Interviewer: The target is the lactose phosphotransferase system repressor from Lactobacillales: MIKNVRLNKIIDIVKLNGGNMTTSEIASTLGVSEVTIRRDLKELEAQGKIKREHGGATSIESPKRIEFSTDEKMLLNIDKKEIIGKKLGNLIPNNSTIFLGAGTTLLLSIPYLANKHLTFITNSYPAFQFLLKYDTRVILTAGELYKKTGEFLGKIAEKSFEDINIDYALCSTNGISENKVTTSNSQQGSLQSTAMSCSNKKIIVADTSKIGTLDVITFSTLDEFDLLVSDDDWNENIKRKYSRYIEIK

The starting nanobody, numbered sequentially along the chain, is: QVQLQESGGGSVQPGGSLTLSCAASGYFFNLYIMGWFRQAPGKENEGVAAIIALDGNTTYADSVKGRFTISRDNAKDTVYLRMNSLKPEDTAIYYCASIDLAKIFSSKEYYWGQGTQVTVSS

This is the structural model for those sequences.
Amino acid sequence: MIKNVRLNKIIDIVKLNGGNMTTSEIASTLGVSEVTIRRDLKELEAQGKIKREHGGATSIESPKRIEFSTDEKMLLNIDKKEIIGKKLGNLIPNNSTIFLGAGTTLLLSIPYLANKHLTFITNSYPAFQFLLKYDTRVILTAGELYKKTGEFLGKIAEKSFEDINIDYALCSTNGISENKVTTSNSQQGSLQSTAMSCSNKKIIVADTSKIGTLDVITFSTLDEFDLLVSDDDWNENIKRKYSRYIEIK
Amino acid sequence: QVQLQESGGGSVQPGGSLTLSCAASGYFFNLYIMGWFRQAPGKENEGVAAIIALDGNTTYADSVKGRFTISRDNAKDTVYLRMNSLKPEDTAIYYCASIDLAKIFSSKEYYWGQGTQVTVSS
Repeated sequence: MIKNVRLNKIIDIVKLNGGNMTTSEIASTLGVSEVTIRRDLKELEAQGKIKREHGGATSIESPKRIEFSTDEKMLLNIDKKEIIGKKLGNLIPNNSTIFLGAGTTLLLSIPYLANKHLTFITNSYPAFQFLLKYDTRVILTAGELYKKTGEFLGKIAEKSFEDINIDYALCSTNGISENKVTTSNSQQGSLQSTAMSCSNKKIIVADTSKIGTLDVITFSTLDEFDLLVSDDDWNENIKRKYSRYIEIK
Repeated sequence: QVQLQESGGGSVQPGGSLTLSCAASGYFFNLYIMGWFRQAPGKENEGVAAIIALDGNTTYADSVKGRFTISRDNAKDTVYLRMNSLKPEDTAIYYCASIDLAKIFSSKEYYWGQGTQVTVSS
């Protein structure tokens, strides 16, 4: 192992192991002698890249002690998206064929769907990559990649639904106001509408932060869907208003 | 392997502005939460701002709300932190960090950049 590569590896493994490792642990991890590691640590300390403490090394940084707090995850509505995923896991029968739309809400639903023996059809490259981590049947649409959102869009992508029968279409939105279901881009709306046209049941997912907001393009209305799946953080009057348009779970 | 590279640090007078950049490589950018953390001398690291790369949803620490703006350019796999109305208390090493969205409920591991120094002094 080249010395410069070894020195950088020492910095990295100490960081990844909670910011502190003994000389023995470092030597064992890298497959080199403790004499070599002691010499390397002396050099790294002289460079100001590590501290030598307690018969080992301490990272100048403490990366594993810095995390997005549970509160920061909640502020990004991650807790609301997990609630939606759990509800979808309970609603979708095992062995179903589903369209999984793009967006963070549906992406974060995958852990609650992955062990149900589903066939997934998606236009989302992020969702496809996530699904590869599971033993699932996955069909990725063709089409031109829209790198901003990681979606395949356009007529080639829409043609991928020809001759496909879908039990449940799981669709996403950027905002729902009155009966309008909205998105930022007409091709995103067209793709989801195409998937819906091949589907027995149509589910729209949206956390409560999206209720009462509008994006540029209306691509559908709530009456085109069978169910809205959301989190539980509804204002009672607002939920009553929207329940007139659609069943809410 | 995920790699993060910060840039844009430097020295500025109180009331000044800086924009930090974090270029990401080695993964599909949309699968990550990206964040900025800082460590002032003698203090613990603290979260500054975070963004979900896929949808642009953001959060900020109370100490920086209204002064700092996090943004993304998914085409360039880059996250920005625009820092306005800088104060001496903002002096710190600023780190870009990321966590895989697919592992957010099961993993506590972050990928980190090397850090960039921001100094606010007369």

Designer: All structures and binding effects here are computational predictions, with no measurements behind them.

Interviewer: What does D55Y do in the binder's CDR2?

Designer: It scores below the starting design, our reference. Asp55 hydrogen-bonds to the target's Thr104, and with tyrosine the nanobody cannot be placed reliably. A bulky ring is probably a poor substitute for a short hydrogen-bond acceptor.

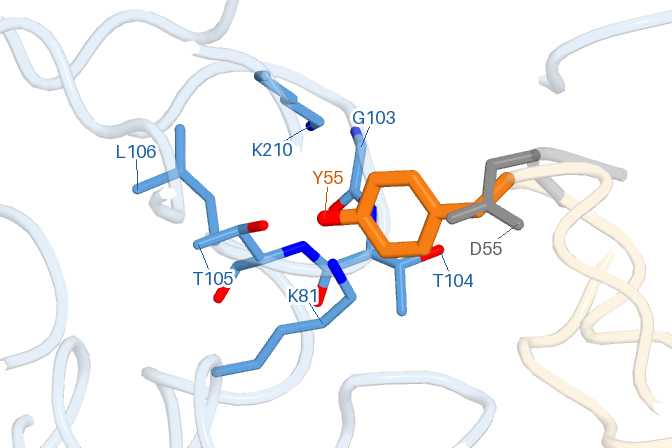
D55Y overlaid on the earlier pose near target Gly103, Thr104 and Thr105, with the old side chain gray, the new one orange and target residues blue. The close-ups each come from a single predicted structure, whose polar contacts are dashed; the text goes by what most predictions agree on, which may be fewer bonds.

Interviewer: How about N30I in CDR1 together with I52R in CDR2?

Designer: The pair is predicted to be strongly deleterious. In the reference, Asn30 only grazes the target's Pro126, Lys147 and Lys148, while Ile52 rests against its Leu76 and Thor104. The mutant has no dependable binding mode. A long, charged arginine may suit that partly greasy spot badly, but either swap could be responsible.

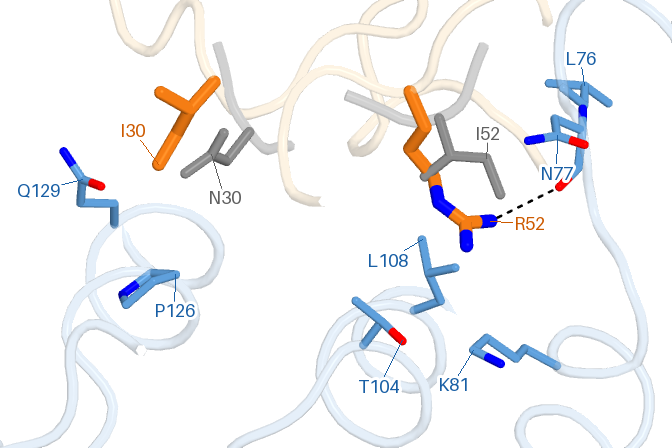
N30I and I52R, with target residues including Leu76, Thr104 and Pro126.

Interviewer: And Y110H, in CDR3?

Designer: That is predicted to be neutral, so the reference stays. Tyr110 brushes the target's Ile66 and Glu67; histidine, in a shifted pose, brushes Lys64 and Ile66. With such light contact, there seems little to lose.

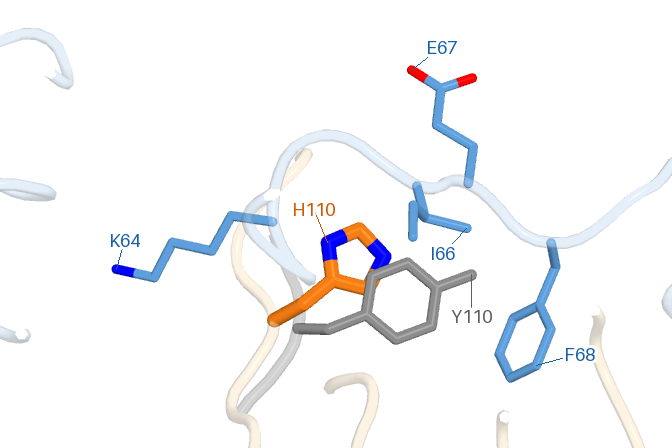
Y110H with target Lys64, Ile66, Glu67 and Phe68.

Interviewer: What happens with F28Q in CDR1?

Designer: It scores about level with the reference and is not kept. Phe28 lies against the target's Tyr125, Pro126 and Gln129, whereas glutamine finds no lasting partner. The nanobody repositions, though: its Phe37 meets target Glu72, its Ala50 meets Leu76, and its Trp112 hydrogen-bonds to the Ile66 backbone. Those gains may offset the lost ring.

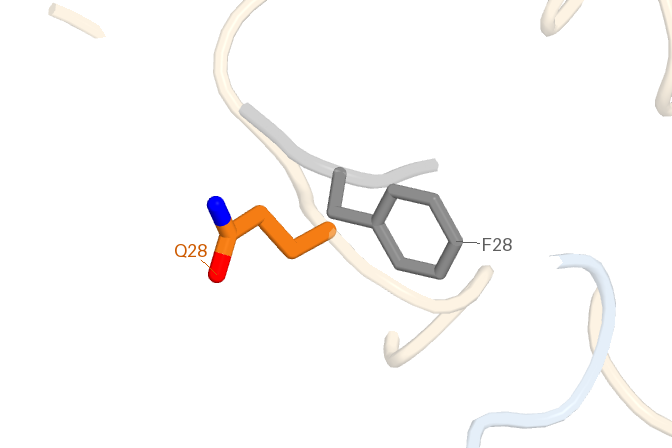
F28Q with the old binder overlaid on the new pose and no target residue near enough to draw.

Interviewer: What about I104Q in CDR3?

Designer: This mutant scores far below the reference. The binder's Ile104 makes a hydrophobic contact with Ile78 on a target helix, and glutamine leaves the docking uncertain. The contact likely depends on isoleucine's nonpolar, branched shape.

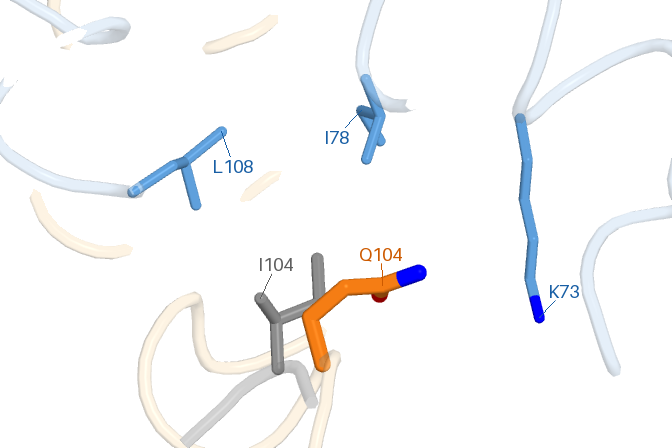
I104Q with target Lys73, Ile78 and Leu108.

Interviewer: How does G35S in CDR1 fare?

Designer: It is predicted to be beneficial and becomes the reference. Gly35 skims the target's Phe68, and serine only skims Asp71, so direct contact hardly explains the gain. The pose changes and brings the binder's Lys108 against target Leu75, which suggests an indirect effect on how the nanobody sits.

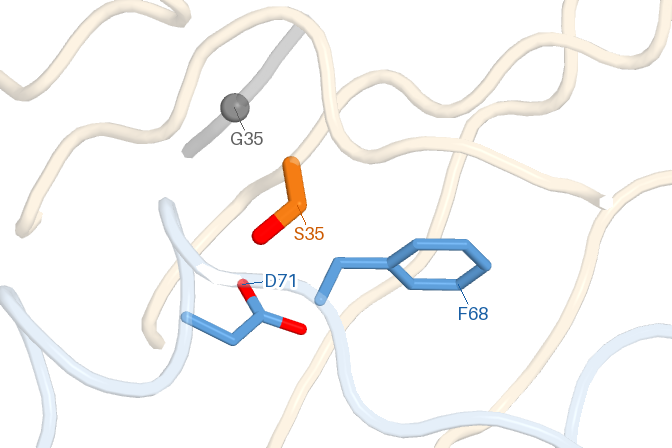
G35S with target Phe68 and Asp71.

Interviewer: With Ser35 in place, what does D55N do?

Designer: It scores below the reference. Asparagine is nearly aspartate's size, yet the hydrogen bond to target Thr104 fades to a faint touch. As the nanobody moves, its Tyr110 gains a hydrogen bond to Glu72, but its Lys108 leaves Leu75. Since tyrosine also does worse here, I infer that the carboxylate itself matters.

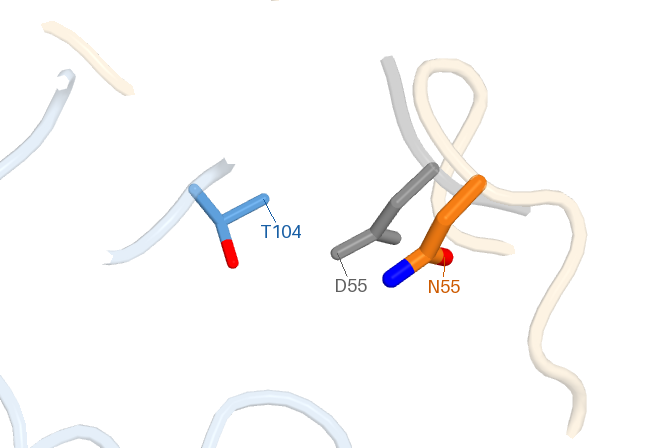
D55N beside target Thr104.

Interviewer: And F28L with L31F, both in CDR1?

Designer: Together they are predicted to be harmful. Leucine at 28 loses the ring's contacts with target Tyr125, Pro126 and Gln129. In the altered pose, Phe31 keeps Leu31's partners, Leu107 and Pro126, and adds Gln129 and Phe130. That wider reach does not yield a better design. F28Q was tolerated earlier, so I cannot simply blame the loss of Phe28.

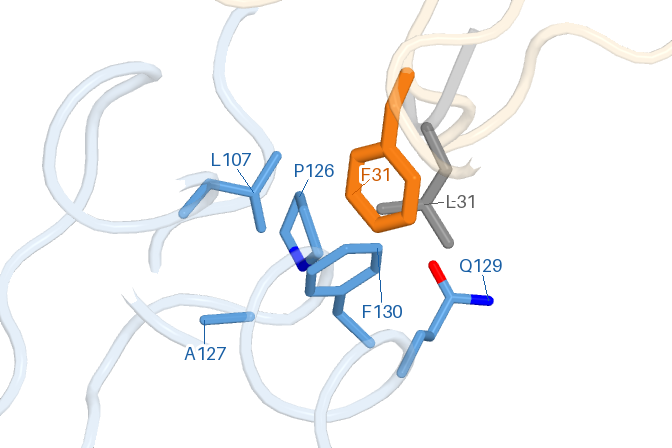
L31F with target Leu107, Pro126, Gln129 and Phe130.

Interviewer: What comes of D100Y in CDR3?

Designer: A large drop: it scores far below the reference. Asp100 forms a salt bridge with the target's Lys133, and with tyrosine no trustworthy pose emerges. Losing the negative charge is a plausible cause, though the ring's bulk could also matter.

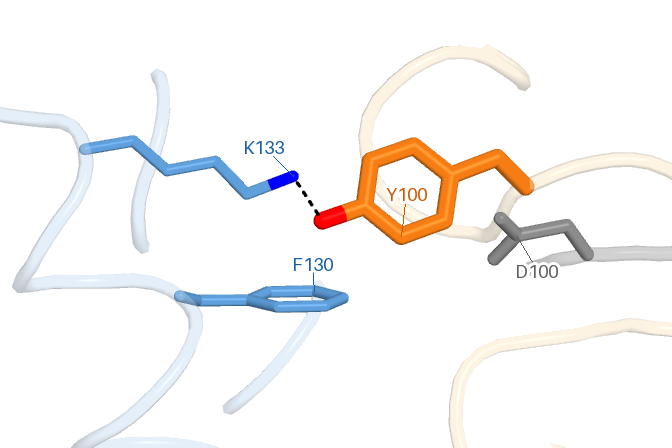
D100Y with target Phe130 and Lys133.

Interviewer: How about I52A in CDR2 plus I104L in CDR3?

Designer: That mutant is predicted to be very harmful. In this reference, the binder's Ile52 leans on target Met74, and its Ile104 on Leu75 and Ile78. After the swaps, the arrangement of the complex is unclear. Alanine removes hydrophobic bulk and leucine moves the branch point, so both could loosen the fit, but their effects cannot be separated.

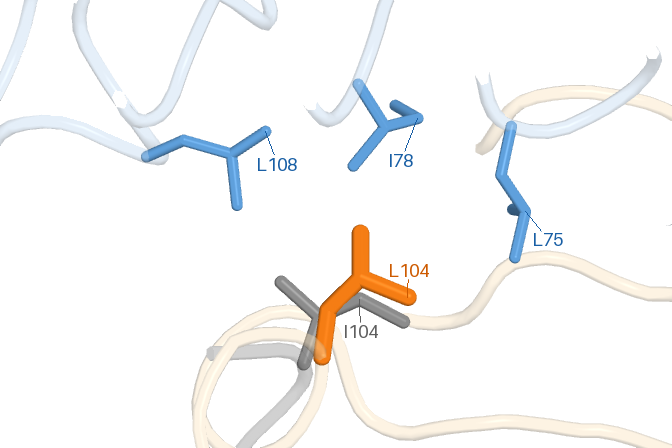
I104L with target Leu75, Ile78 and Leu108.

Interviewer: What about F29L in CDR1 with K108R in CDR3?

Designer: The mutant scores above the reference and replaces it, carrying both swaps forward. Neither phenylalanine nor leucine at 29 keeps in touch with the target. Lys108 lies against target Leu75, while arginine, in an adjusted pose, forms a salt bridge with Asp79. Its broad guanidinium group suits a carboxylate and is the likelier explanation, although neither swap is tested alone.

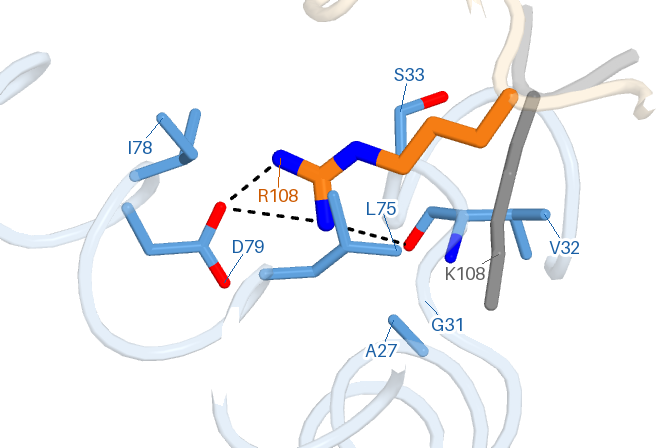
K108R with the old binder overlaid on the new pose, showing target residues including Leu75, Ile78 and Asp79.

Interviewer: And F105V in CDR3?

Designer: It is predicted to be deleterious. Phe105 sits among the target's Ile78, Glu82, Leu108 and Tyr112, whereas valine just reaches Glu82. The nanobody resettles and gains a hydrogen bond from its Tyr60 backbone to target Lys73, apparently too little compensation. Valine is probably too small to span this largely hydrophobic patch.

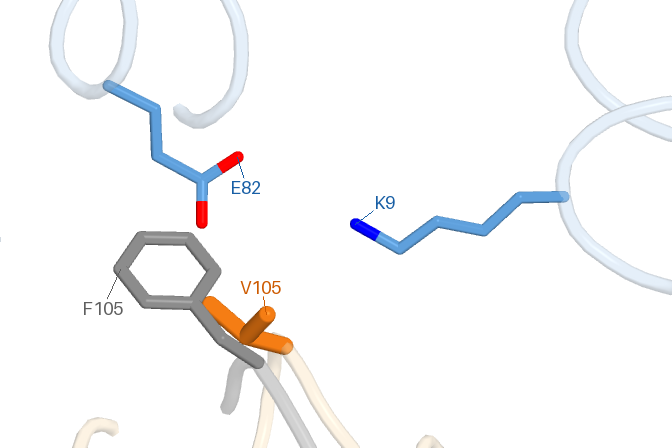
F105V with the old binder overlaid on the new pose, showing target Lys9 and Glu82.

Interviewer: What does S106G do, next door?

Designer: It is predicted to be harmless but no improvement, so serine stays. Neither residue makes a persistent target contact. The bond between the binder's Tyr60 backbone and target Lys73 appears here too, without an evident benefit.

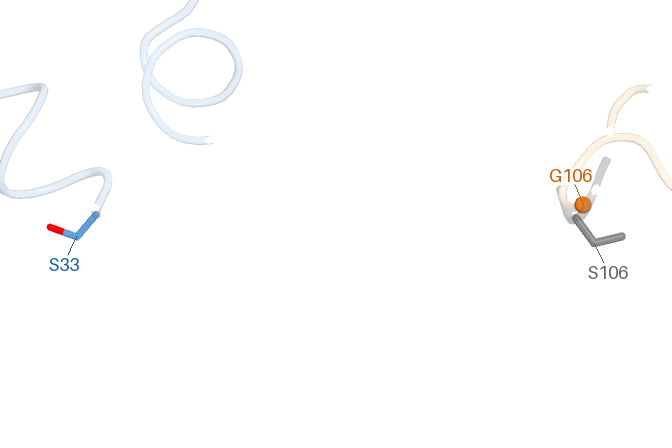
S106G near target Ser33.

Interviewer: How does N30Y in CDR1 turn out?

Designer: This swap is predicted to be highly beneficial, giving a new reference. Asn30 rests against only the target's Pro126. Tyrosine keeps that contact, extends to Thr149 and Gly150, and hydrogen-bonds to the Lys147 backbone. The binder's Ile52 also gains contact with Thr104, and its Leu54 with Leu107. A long ring with a polar tip seems well matched to this loop, covering its surface while engaging its backbone.

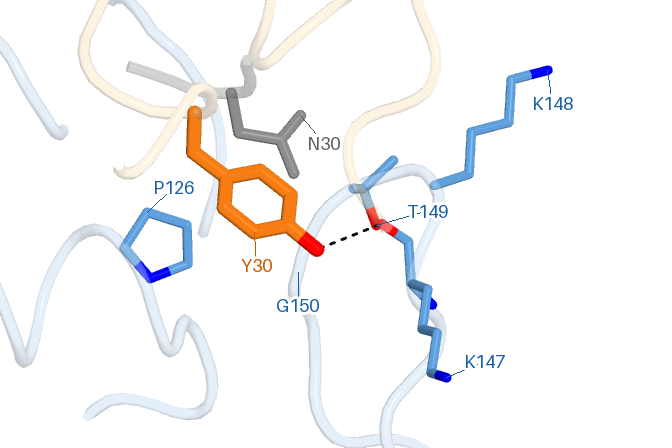
N30Y with target Pro126, Lys147, Lys148, Thr149 and Gly150.

Interviewer: And R108Y in CDR3?

Designer: It scores below the reference. Arg108 lies along target Leu75 and pairs with Asp79. Tyrosine instead meets Arg65, Ser69 and Ile78 and hydrogen-bonds to Glu72 as the interface rearranges. The binder's Ile33 moves from Met74 to Leu76, its Phe37 moves from Asp71 to Phe68, its Ser35 bonds to Glu72, and its Ile52 leaves Met74. The new contacts apparently do not repay the lost salt bridge and Met74 packing.

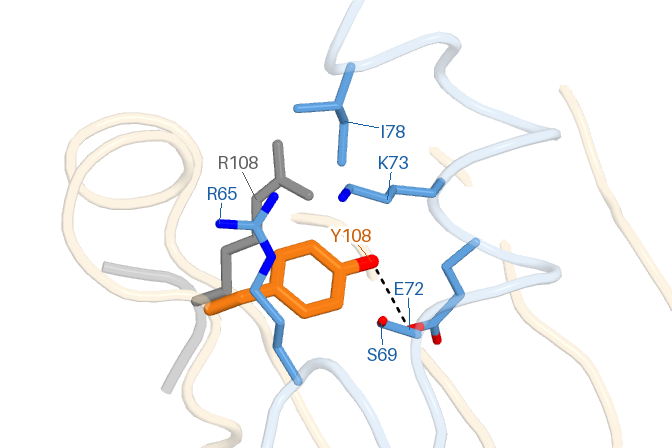
R108Y with the old binder overlaid on the new pose, showing target Arg65, Ser69, Glu72, Lys73 and Ile78.

Interviewer: Which design comes out best overall?

Designer: The one carrying F29L, N30Y, G35S and K108R. It scores far above the start, with a confidently predicted interface: QVQLQESGGGSVQPGGSLTLSCAASGYFLYLYIMSWFRQAPGKENEGVAAIIALDGNTTYADSVKGRFTISRDNAKDTVYLRMNSLKPEDTAIYYCASIDLAKIFSSREYYWGQGTQVTVSS

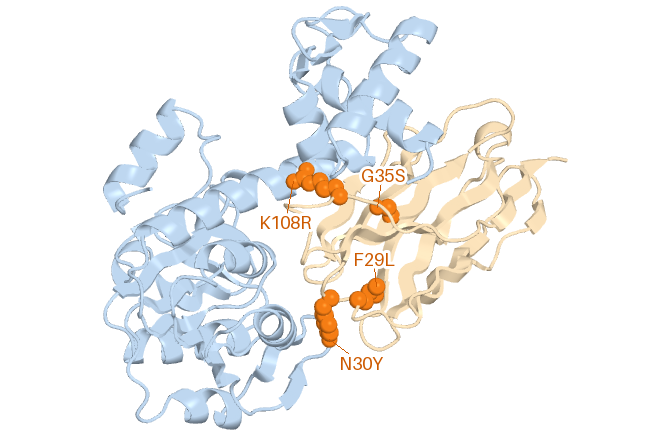
The final complex, with the target pale blue, the binder pale orange and side chains that differ from the start as orange spheres.

Interviewer: So what does this target want from a binder?

Designer: The predictions favor a hydrophobic center with well-placed polar contacts around it. On the binder, that means a large aromatic at 105 for the target's Ile78, Leu108 and Tyr112, and isoleucine at 104 against Ile78. Ile52 covers target Met74 and Thr104, while Leu31 and Leu54 cover Leu107 and Pro126, though these three are not tested singly.

Around that center, they favor tyrosine at 30 for the target's Lys147 to Gly150 stretch, aspartate at 55 for Thr104, and probably arginine at 108 for Asp79. Serine at 35 seems to help indirectly. Aspartate is preferred to tyrosine at 100, although its salt bridge to target Lys133 is not evident in the final model. Binder positions 28, 106 and 110 each tolerate the single swap tried.

The predictions argue against shrinking Phe105, making Ile104 polar, neutralizing Asp55, or putting tyrosine in place of the binder's charged residues at 55, 100 and 108.